Designing a minibinder against a Streptomyces peptidoglycan-binding protein

This site on a peptidoglycan-binding domain-containing protein from Streptomyces poses a problem in mixed chemistry. An exposed strand offers backbone hydrogen bonds, but greasy, acidic and basic side chains lie close together around it, and a binder must accommodate them all. Every structure and binding change described here comes from a computer model, with nothing measured.

Target sequence: MRRKFTAAALAILSVTGLLASSATAHASVSNGYISGSGSLLDDLGDEGDIHPGNISGATAVWQAILWADGYLDFSYASSVDCNFGPATKAATKAWQADHDLDDDGIVGKKTFSAAGKYLIDAGLSATNRNMRIVEYDSPKSSLRVIAQRNETNGRWLVMIGSSATYRYASYTSC

Starting binder, 67 residues: MSEYYYQIGKDKRTGEKTLFVFLSNLEPVLKFPLSKSKSAEEVIKKLELIPVPEEDKKEIKELYFEQ

A model of the two together, with the target as the first chain:
Amino acid sequence: MRRKFTAAALAILSVTGLLASSATAHASVSNGYISGSGSLLDDLGDEGDIHPGNISGATAVWQAILWADGYLDFSYASSVDCNFGPATKAATKAWQADHDLDDDGIVGKKTFSAAGKYLIDAGLSATNRNMRIVEYDSPKSSLRVIAQRNETNGRWLVMIGSSATYRYASYTSC
Amino acid sequence: MSEYYYQIGKDKRTGEKTLFVFLSNLEPVLKFPLSKSKSAEEVIKKLELIPVPEEDKKEIKELYFEQ
């Protein structure tokens, strides 16, 4: 039984949509958002910090990772809510400890980089060729959580569970 | 109102039987590749943490894991 997902749209010429020279030169132009250009594998390498008290889309990206890995085990709506509260802090410390990082509950460059090694580049969206499909391939669970990267500005989008919408992963707003 | 739904099919990039979960749009929000599924119970437990309709969870159990 199939509802609404078709494979046919992936036949489009995705290679030419990546004009590497301009995108790589201005990856940081997306300041204020989780962002990157070119290879997906290093997109989280310069991200952070986020910490307790943050309310932001960047926090939601991190919460989606924690939820995928089972460190947040409430509903997706309750877990991926943009609000870096006590549950997110505790889950962060546990994640960091399991990855041999300092377990300070602050998600800086090292923590984001460690999560970044589980990213998969699934190519361009069949329905919007300006979006790259980003998969976090959980090392601890049976699932992949899906994010997107806007290829024009390099900014990531994540499903915010509390609003059930994809939003840009801003460091300053949800 | 947003509605989660599923599709079982082949992942075009890997050829692998995969459970896709969608919210109101054409892009999945979650994937459960068969090779990552340790058991039907594990996948169903994770689905209980998102608002996939209960009849769909029953159908997934019957169609995805009983092959």

At the start, binder V29 and K31, on the third strand, make backbone hydrogen bonds with target I146 and R144. Binder L30 rests on target W67 and V145, while binder K31 and K36 form salt bridges with target E135 and D137. Each mutant is made from, and compared with, the best design so far, called the baseline. All changes are in the binder.

1. Q: Which way does L30K shift predicted affinity? A: Sharply downward. L30, on the third strand, lies against target W67 and V145, and with lysine there the model cannot place the binder reliably. Burying a charge between an aromatic ring and a valine is probably too costly. The baseline stands.

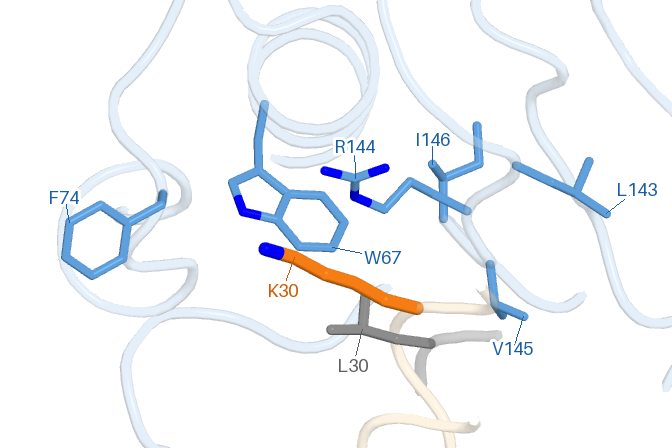
L30K near target W67, L143 and V145, with the old side chain gray, the new one orange and target residues blue. In every panel, a dashed line is a polar contact in that particular model; the discussion ignores those that don't recur across predictions.

2. Q: Is the L30V mutant likely to gain or lose affinity? A: Likely to gain a great deal. Valine keeps both hydrophobic partners, target W67 and V145. Binder N25 and the backbone of P28 now reach target Y166 as V29 leaves it, and binder K38 adds a backbone hydrogen bond to target S142. Valine is smaller than leucine and favors strands, which may seat this segment better. L30V enters the baseline.

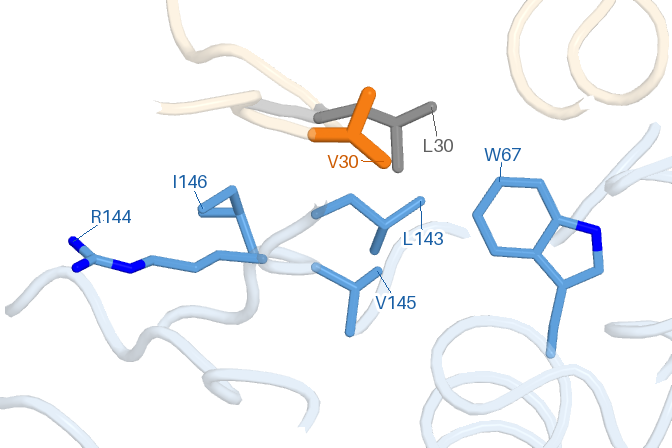
L30V beside target W67, L143 and V145.

3. Q: Does F32A make the binder stick better? A: No, predicted binding is much worse. F32, on the third strand, covers target S142 and L143, which alanine hardly reaches. Binder K36 also loses L143, and the new contacts of binder N25 and K38 disappear. In this baseline the ring seems to support the surrounding interface, and it is kept.

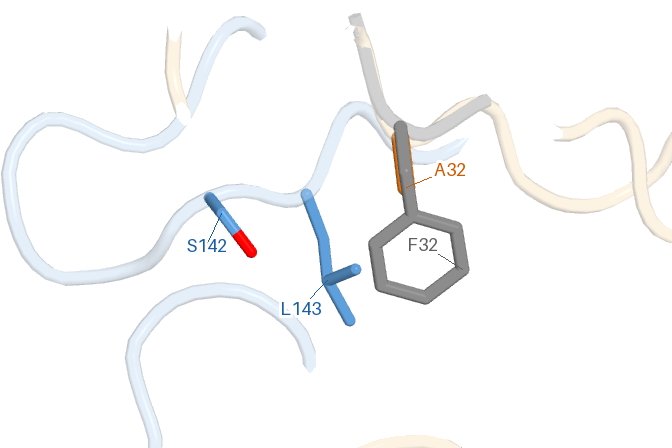
F32A next to target S142 and L143.

4. Q: Is F32Y worth pursuing for binding? A: No, it is predicted to bind far worse. Tyrosine still meets target S142 and L143, but the binder shifts. Its K36 loses the salt bridge to target D137 and hydrogen bonds to the S138 and S141 backbones, ending up near the like charge of R144. The added hydroxyl may be hard to accommodate without disturbing that loop.

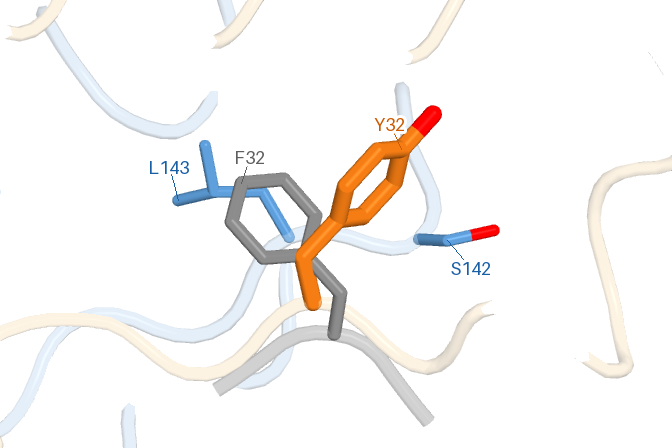
F32Y with target S142 and L143.

5. Q: Does the Y5Q, V30L, K36N mutant retain less predicted affinity than the baseline? A: Yes, much less. Position 5, on the first strand, has no lasting target contact either way. Leucine at 30 adds target Y76 and L143 to its partners in a shifted pose, while asparagine at loop position 36 gives up all of lysine's contacts, including the D137 salt bridge. Both the return to leucine and the lost charge are plausible causes, and none of the changes is kept.

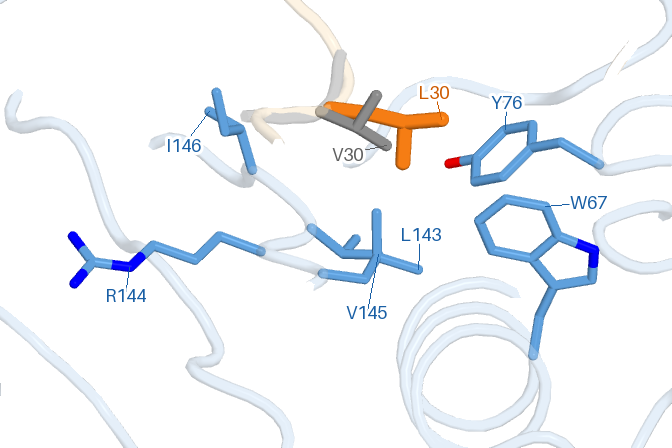
V30L among target W67, Y76, L143 and V145.

6. Q: In which direction do R13A, P33E and K38Q together move affinity? A: Steeply down, by prediction, and no dependable complex emerges. In the baseline, loop residue R13 touches target A122 and pairs with E135, though it also sits near R144. Strand residue P33 leans on target R144, and loop residue K38 bonds through its backbone to target S142. Losing the salt bridge could matter, but the three effects cannot be separated.

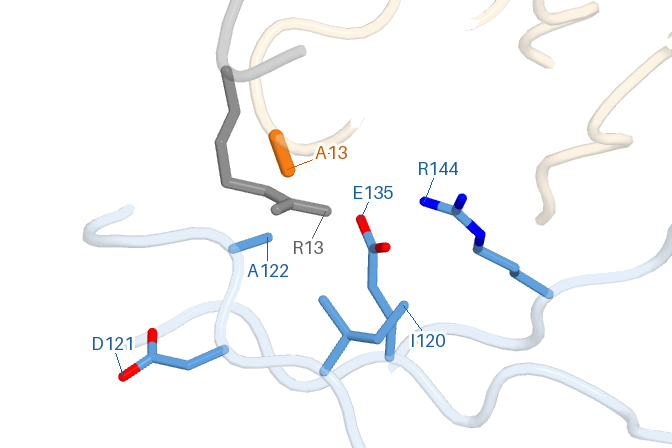
R13A near target A122, E135 and R144.

7. Q: Should K46E be expected to gain or lose affinity? A: It should lose heavily. K46, in the first helix, lies along target W67 and L143 and donates a hydrogen bond to the W67 backbone. With glutamate the binder's placement becomes uncertain. A shorter, negative side chain cannot donate that bond and probably covers the greasy surface less well.

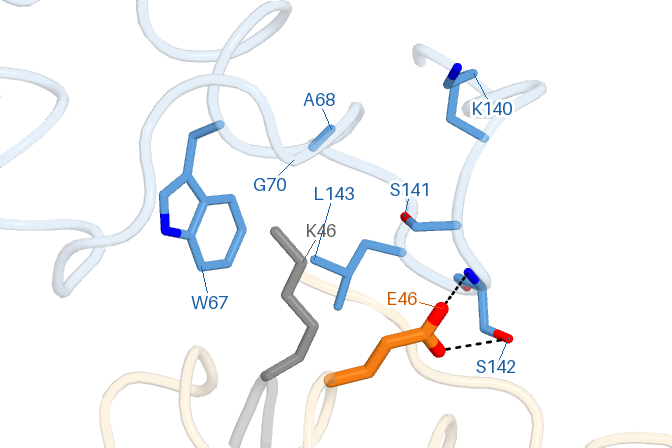
K46E beside target W67 and L143.

8. Q: Do L23P, K38I and L49D help the binder hold on? A: No, modelled binding is far weaker, with no trustworthy pose. All three sit in loops. L23 had touched target M159, K38 had bonded to target S142, and L49 had nestled against target W67, D73, F74 and S75 while pairing backbones with Y76. Aspartate at 49 would bring a charge beside aromatic rings and another acid, a likely problem, though the other changes may contribute.

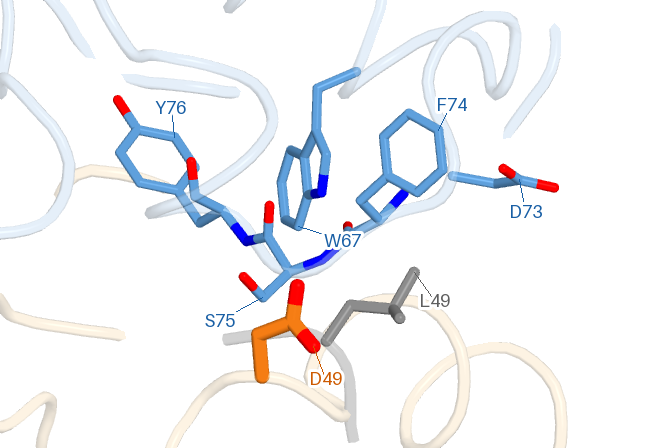
L49D, with the mutant laid onto the earlier design's pose, near target W67, D73, F74 and Y76.

9. Q: Is the K12M, K36T, E55T mutant worth taking further? A: No, it is predicted to bind worse. Loop position 12 loses its contact with target I12, and position 55, in the second helix, has no steady partner before or after. The pose moves, and threonine at 36, like asparagine earlier, keeps none of lysine's contacts with target D137 and its loop. This suggests that a long, positive side chain matters there, although neither replacement is tested alone.

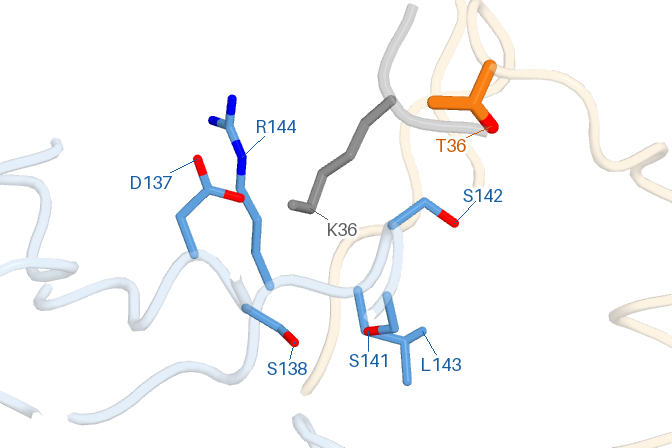
K36T near target D137, S138, S141 and S142.

10. Q: Does D56Y leave the binder with less predicted affinity than the baseline? A: Yes, far less. D56, in the second helix, forms a salt bridge with target R3, whereas tyrosine finds no stable partner. The binder repositions, and its K38 and E42 lose their hold around target S141 and S142. The charge pair may have helped set its orientation. The baseline still carries only L30V.

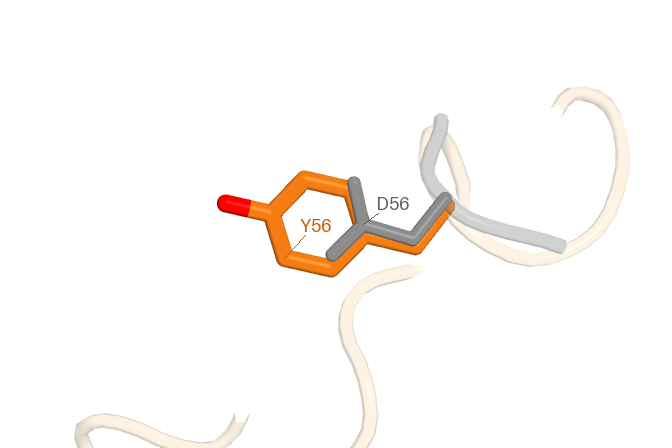
D56Y, with the old binder laid onto the new pose and no target residue close enough to be drawn.

11. Q: Which way do E3K, L26G and E62K shift predicted affinity? A: Upward. Neither position 3, near the chain's start, nor 62, in the second helix, holds a steady target contact. Loop residue L26 had touched target T127, while glycine only grazes target F5. In the shifted pose, binder Y4 meets target M159, binder Y5 meets target F5, and binder E16 pairs with target R144. Binder D11 also leaves the like-charged target E135, though contacts to target Y166 and S125 are lost. Added loop flexibility or altered charge might allow this rearrangement, but no single change can be credited. All three join the baseline.

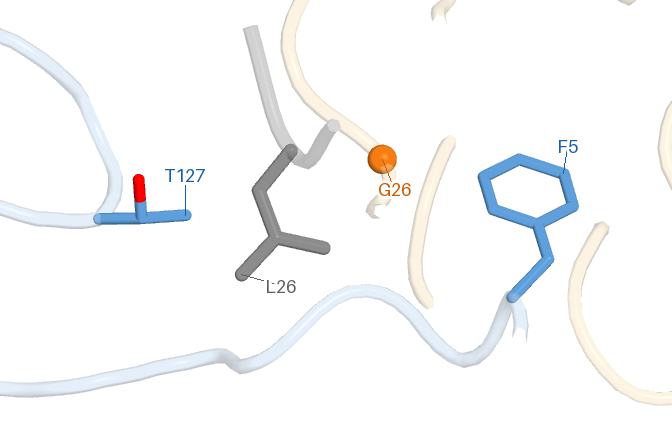
L26G with target F5 and T127.

12. Q: Is R13Q likely to gain or lose affinity? A: Likely to lose. In this baseline, R13 touches target A122 and hydrogen bonds to its backbone, and glutamine does both too. Yet the pose shifts, binder Y5 and V52 leave target F5, and binder K31 replaces E16 near target R144, trading attraction for repulsion. The contacts at position 13 itself do not explain the loss.

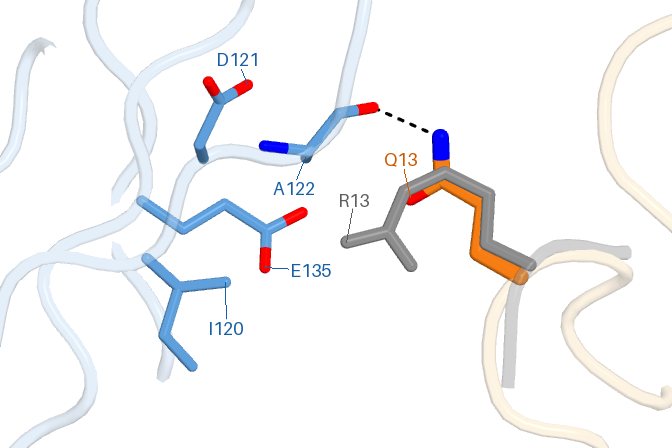
R13Q near target A122 and E135.

13. Q: Do Y4R, V30A and K31H make the binder stick better? A: No, predicted binding falls steeply, and the model settles on no convincing arrangement. Y4, on the first strand, had touched target M159, and V30 had touched target W67. K31 had lain against target I146 and paired with E135. Alanine offers less hydrophobic surface, and histidine is shorter than lysine and usually neutral, so several supports probably weaken at once.

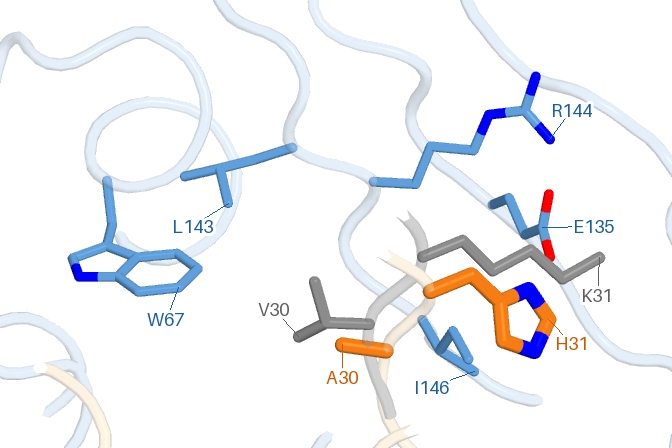
K31H and V30A near target W67, E135, R144 and I146.

14. Q: Is the Y4P, R13Q, K36R mutant worth pursuing? A: No, it is expected to bind much worse. Proline at 4 loses target M159, and glutamine at 13 still touches target A122 but without the hydrogen bond. Arginine at 36 keeps the D137 salt bridge, yet leaves target S142 and approaches the positive R144 as the pose moves. R13Q is already unfavorable alone, so this is no clean test of arginine at 36.

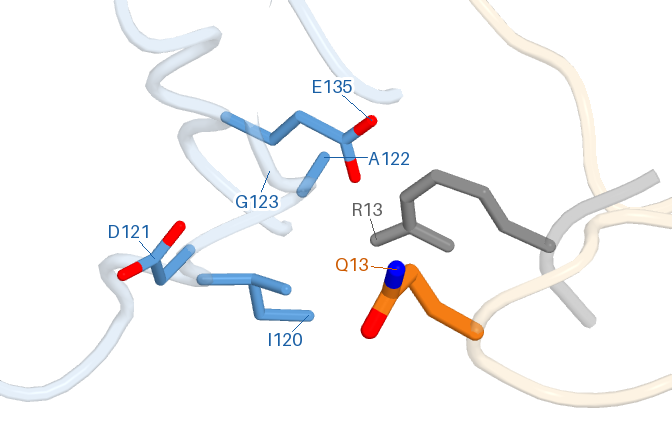
R13Q beside target A122, G123 and E135.

15. Q: Does V30P retain less predicted affinity than the baseline? A: Yes, far less. Valine rests on target W67, and with proline no reliable docking is found. Proline lacks a backbone NH and fits poorly within strands, so it probably distorts the segment where binder V29 and K31 pair with the target.

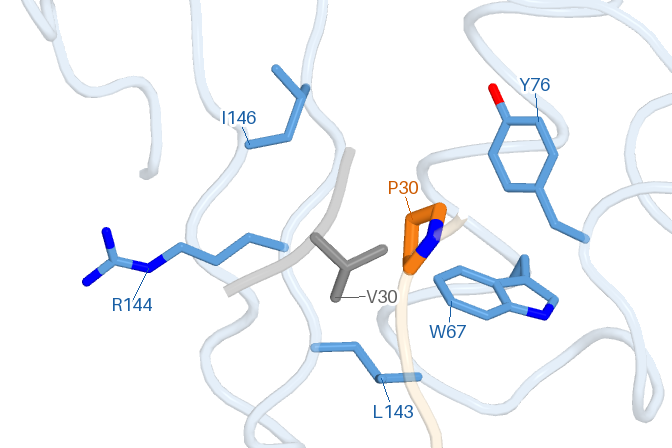
V30P near target W67, L143 and I146.

16. Q: In which direction does Y4F move predicted affinity? A: Strongly downward. Phenylalanine still touches target M159, but the binder shifts. Its K36 and K46 gain hydrogen bonds, while Y5, R13 and E16 lose target F5, A122 and R144, respectively. Only a hydroxyl is removed, and it has no evident bond to the target, so local contacts leave the size of the drop unexplained.

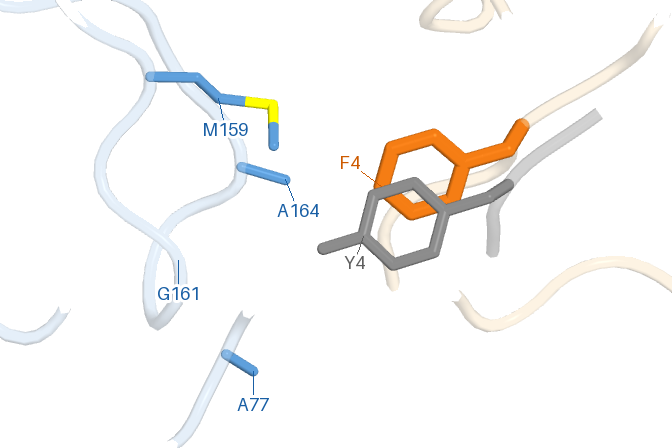
Y4F near target M159, G161 and A164.

17. Q: Is F32A, made on the present baseline, likely to gain or lose affinity? A: Likely to gain. F32 now touches only target L143, and alanine just brushes L143 and S142. Binder E16, L23 and P28 lose contacts with target R144, A164 and I146, so the contacts do not account for the improvement. The same change was strongly unfavorable in mutant 3, before E3K, L26G and E62K; perhaps the ring has less to contribute in the shifted pose. F32A is kept.

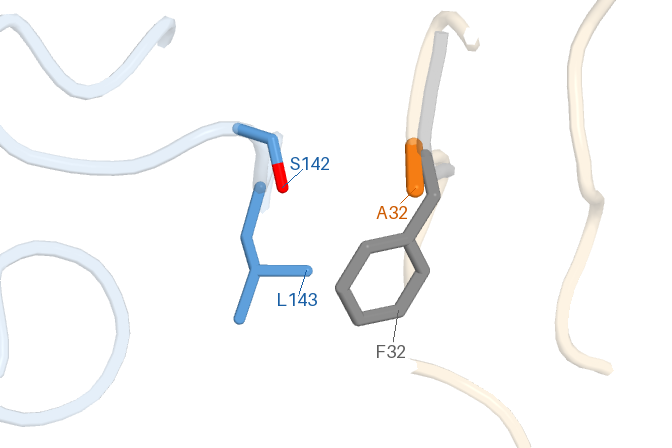
F32A beside target S142 and L143.

The best design overall carries E3K, L26G, L30V, F32A and E62K. It has a confidently modelled interface and is predicted to bind far better than the start.

Final binder: MSKYYYQIGKDKRTGEKTLFVFLSNGEPVVKAPLSKSKSAEEVIKKLELIPVPEEDKKEIKKLYFEQ

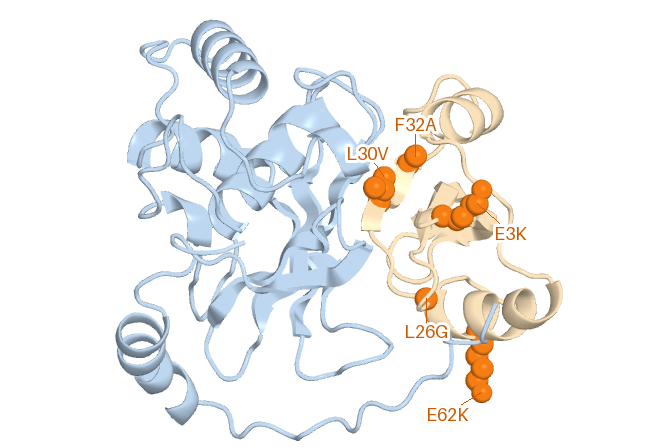
The whole final complex, with the target pale blue, the binder pale orange and side chains that differ from the start as orange spheres.

The predictions favor a binder whose third strand pairs with target R144 and I146 through the backbones of residues 31 and 29. Between them, position 30 does best with a compact, branched hydrophobe against target W67: valine beats leucine, while lysine and proline fare badly.

Around this core, the models favor keeping lysines at binder 31 and 36 for target E135 and D137, though the evidence comes from combined changes. Single changes support lysine at 46, which finally pairs with target D73, arginine at 13 near target A122 and E135, and tyrosine at 4 against target M159. Aspartate is preferred to tyrosine at 56.

The predictions argue against charge on the hydrophobic patch at W67, proline in the pairing strand, and assuming that a conservative swap is harmless. Position 32 depends on context: phenylalanine beats alanine and tyrosine in the earlier pose, but alanine beats phenylalanine in the later one, so a change is worth retesting once the binder has moved.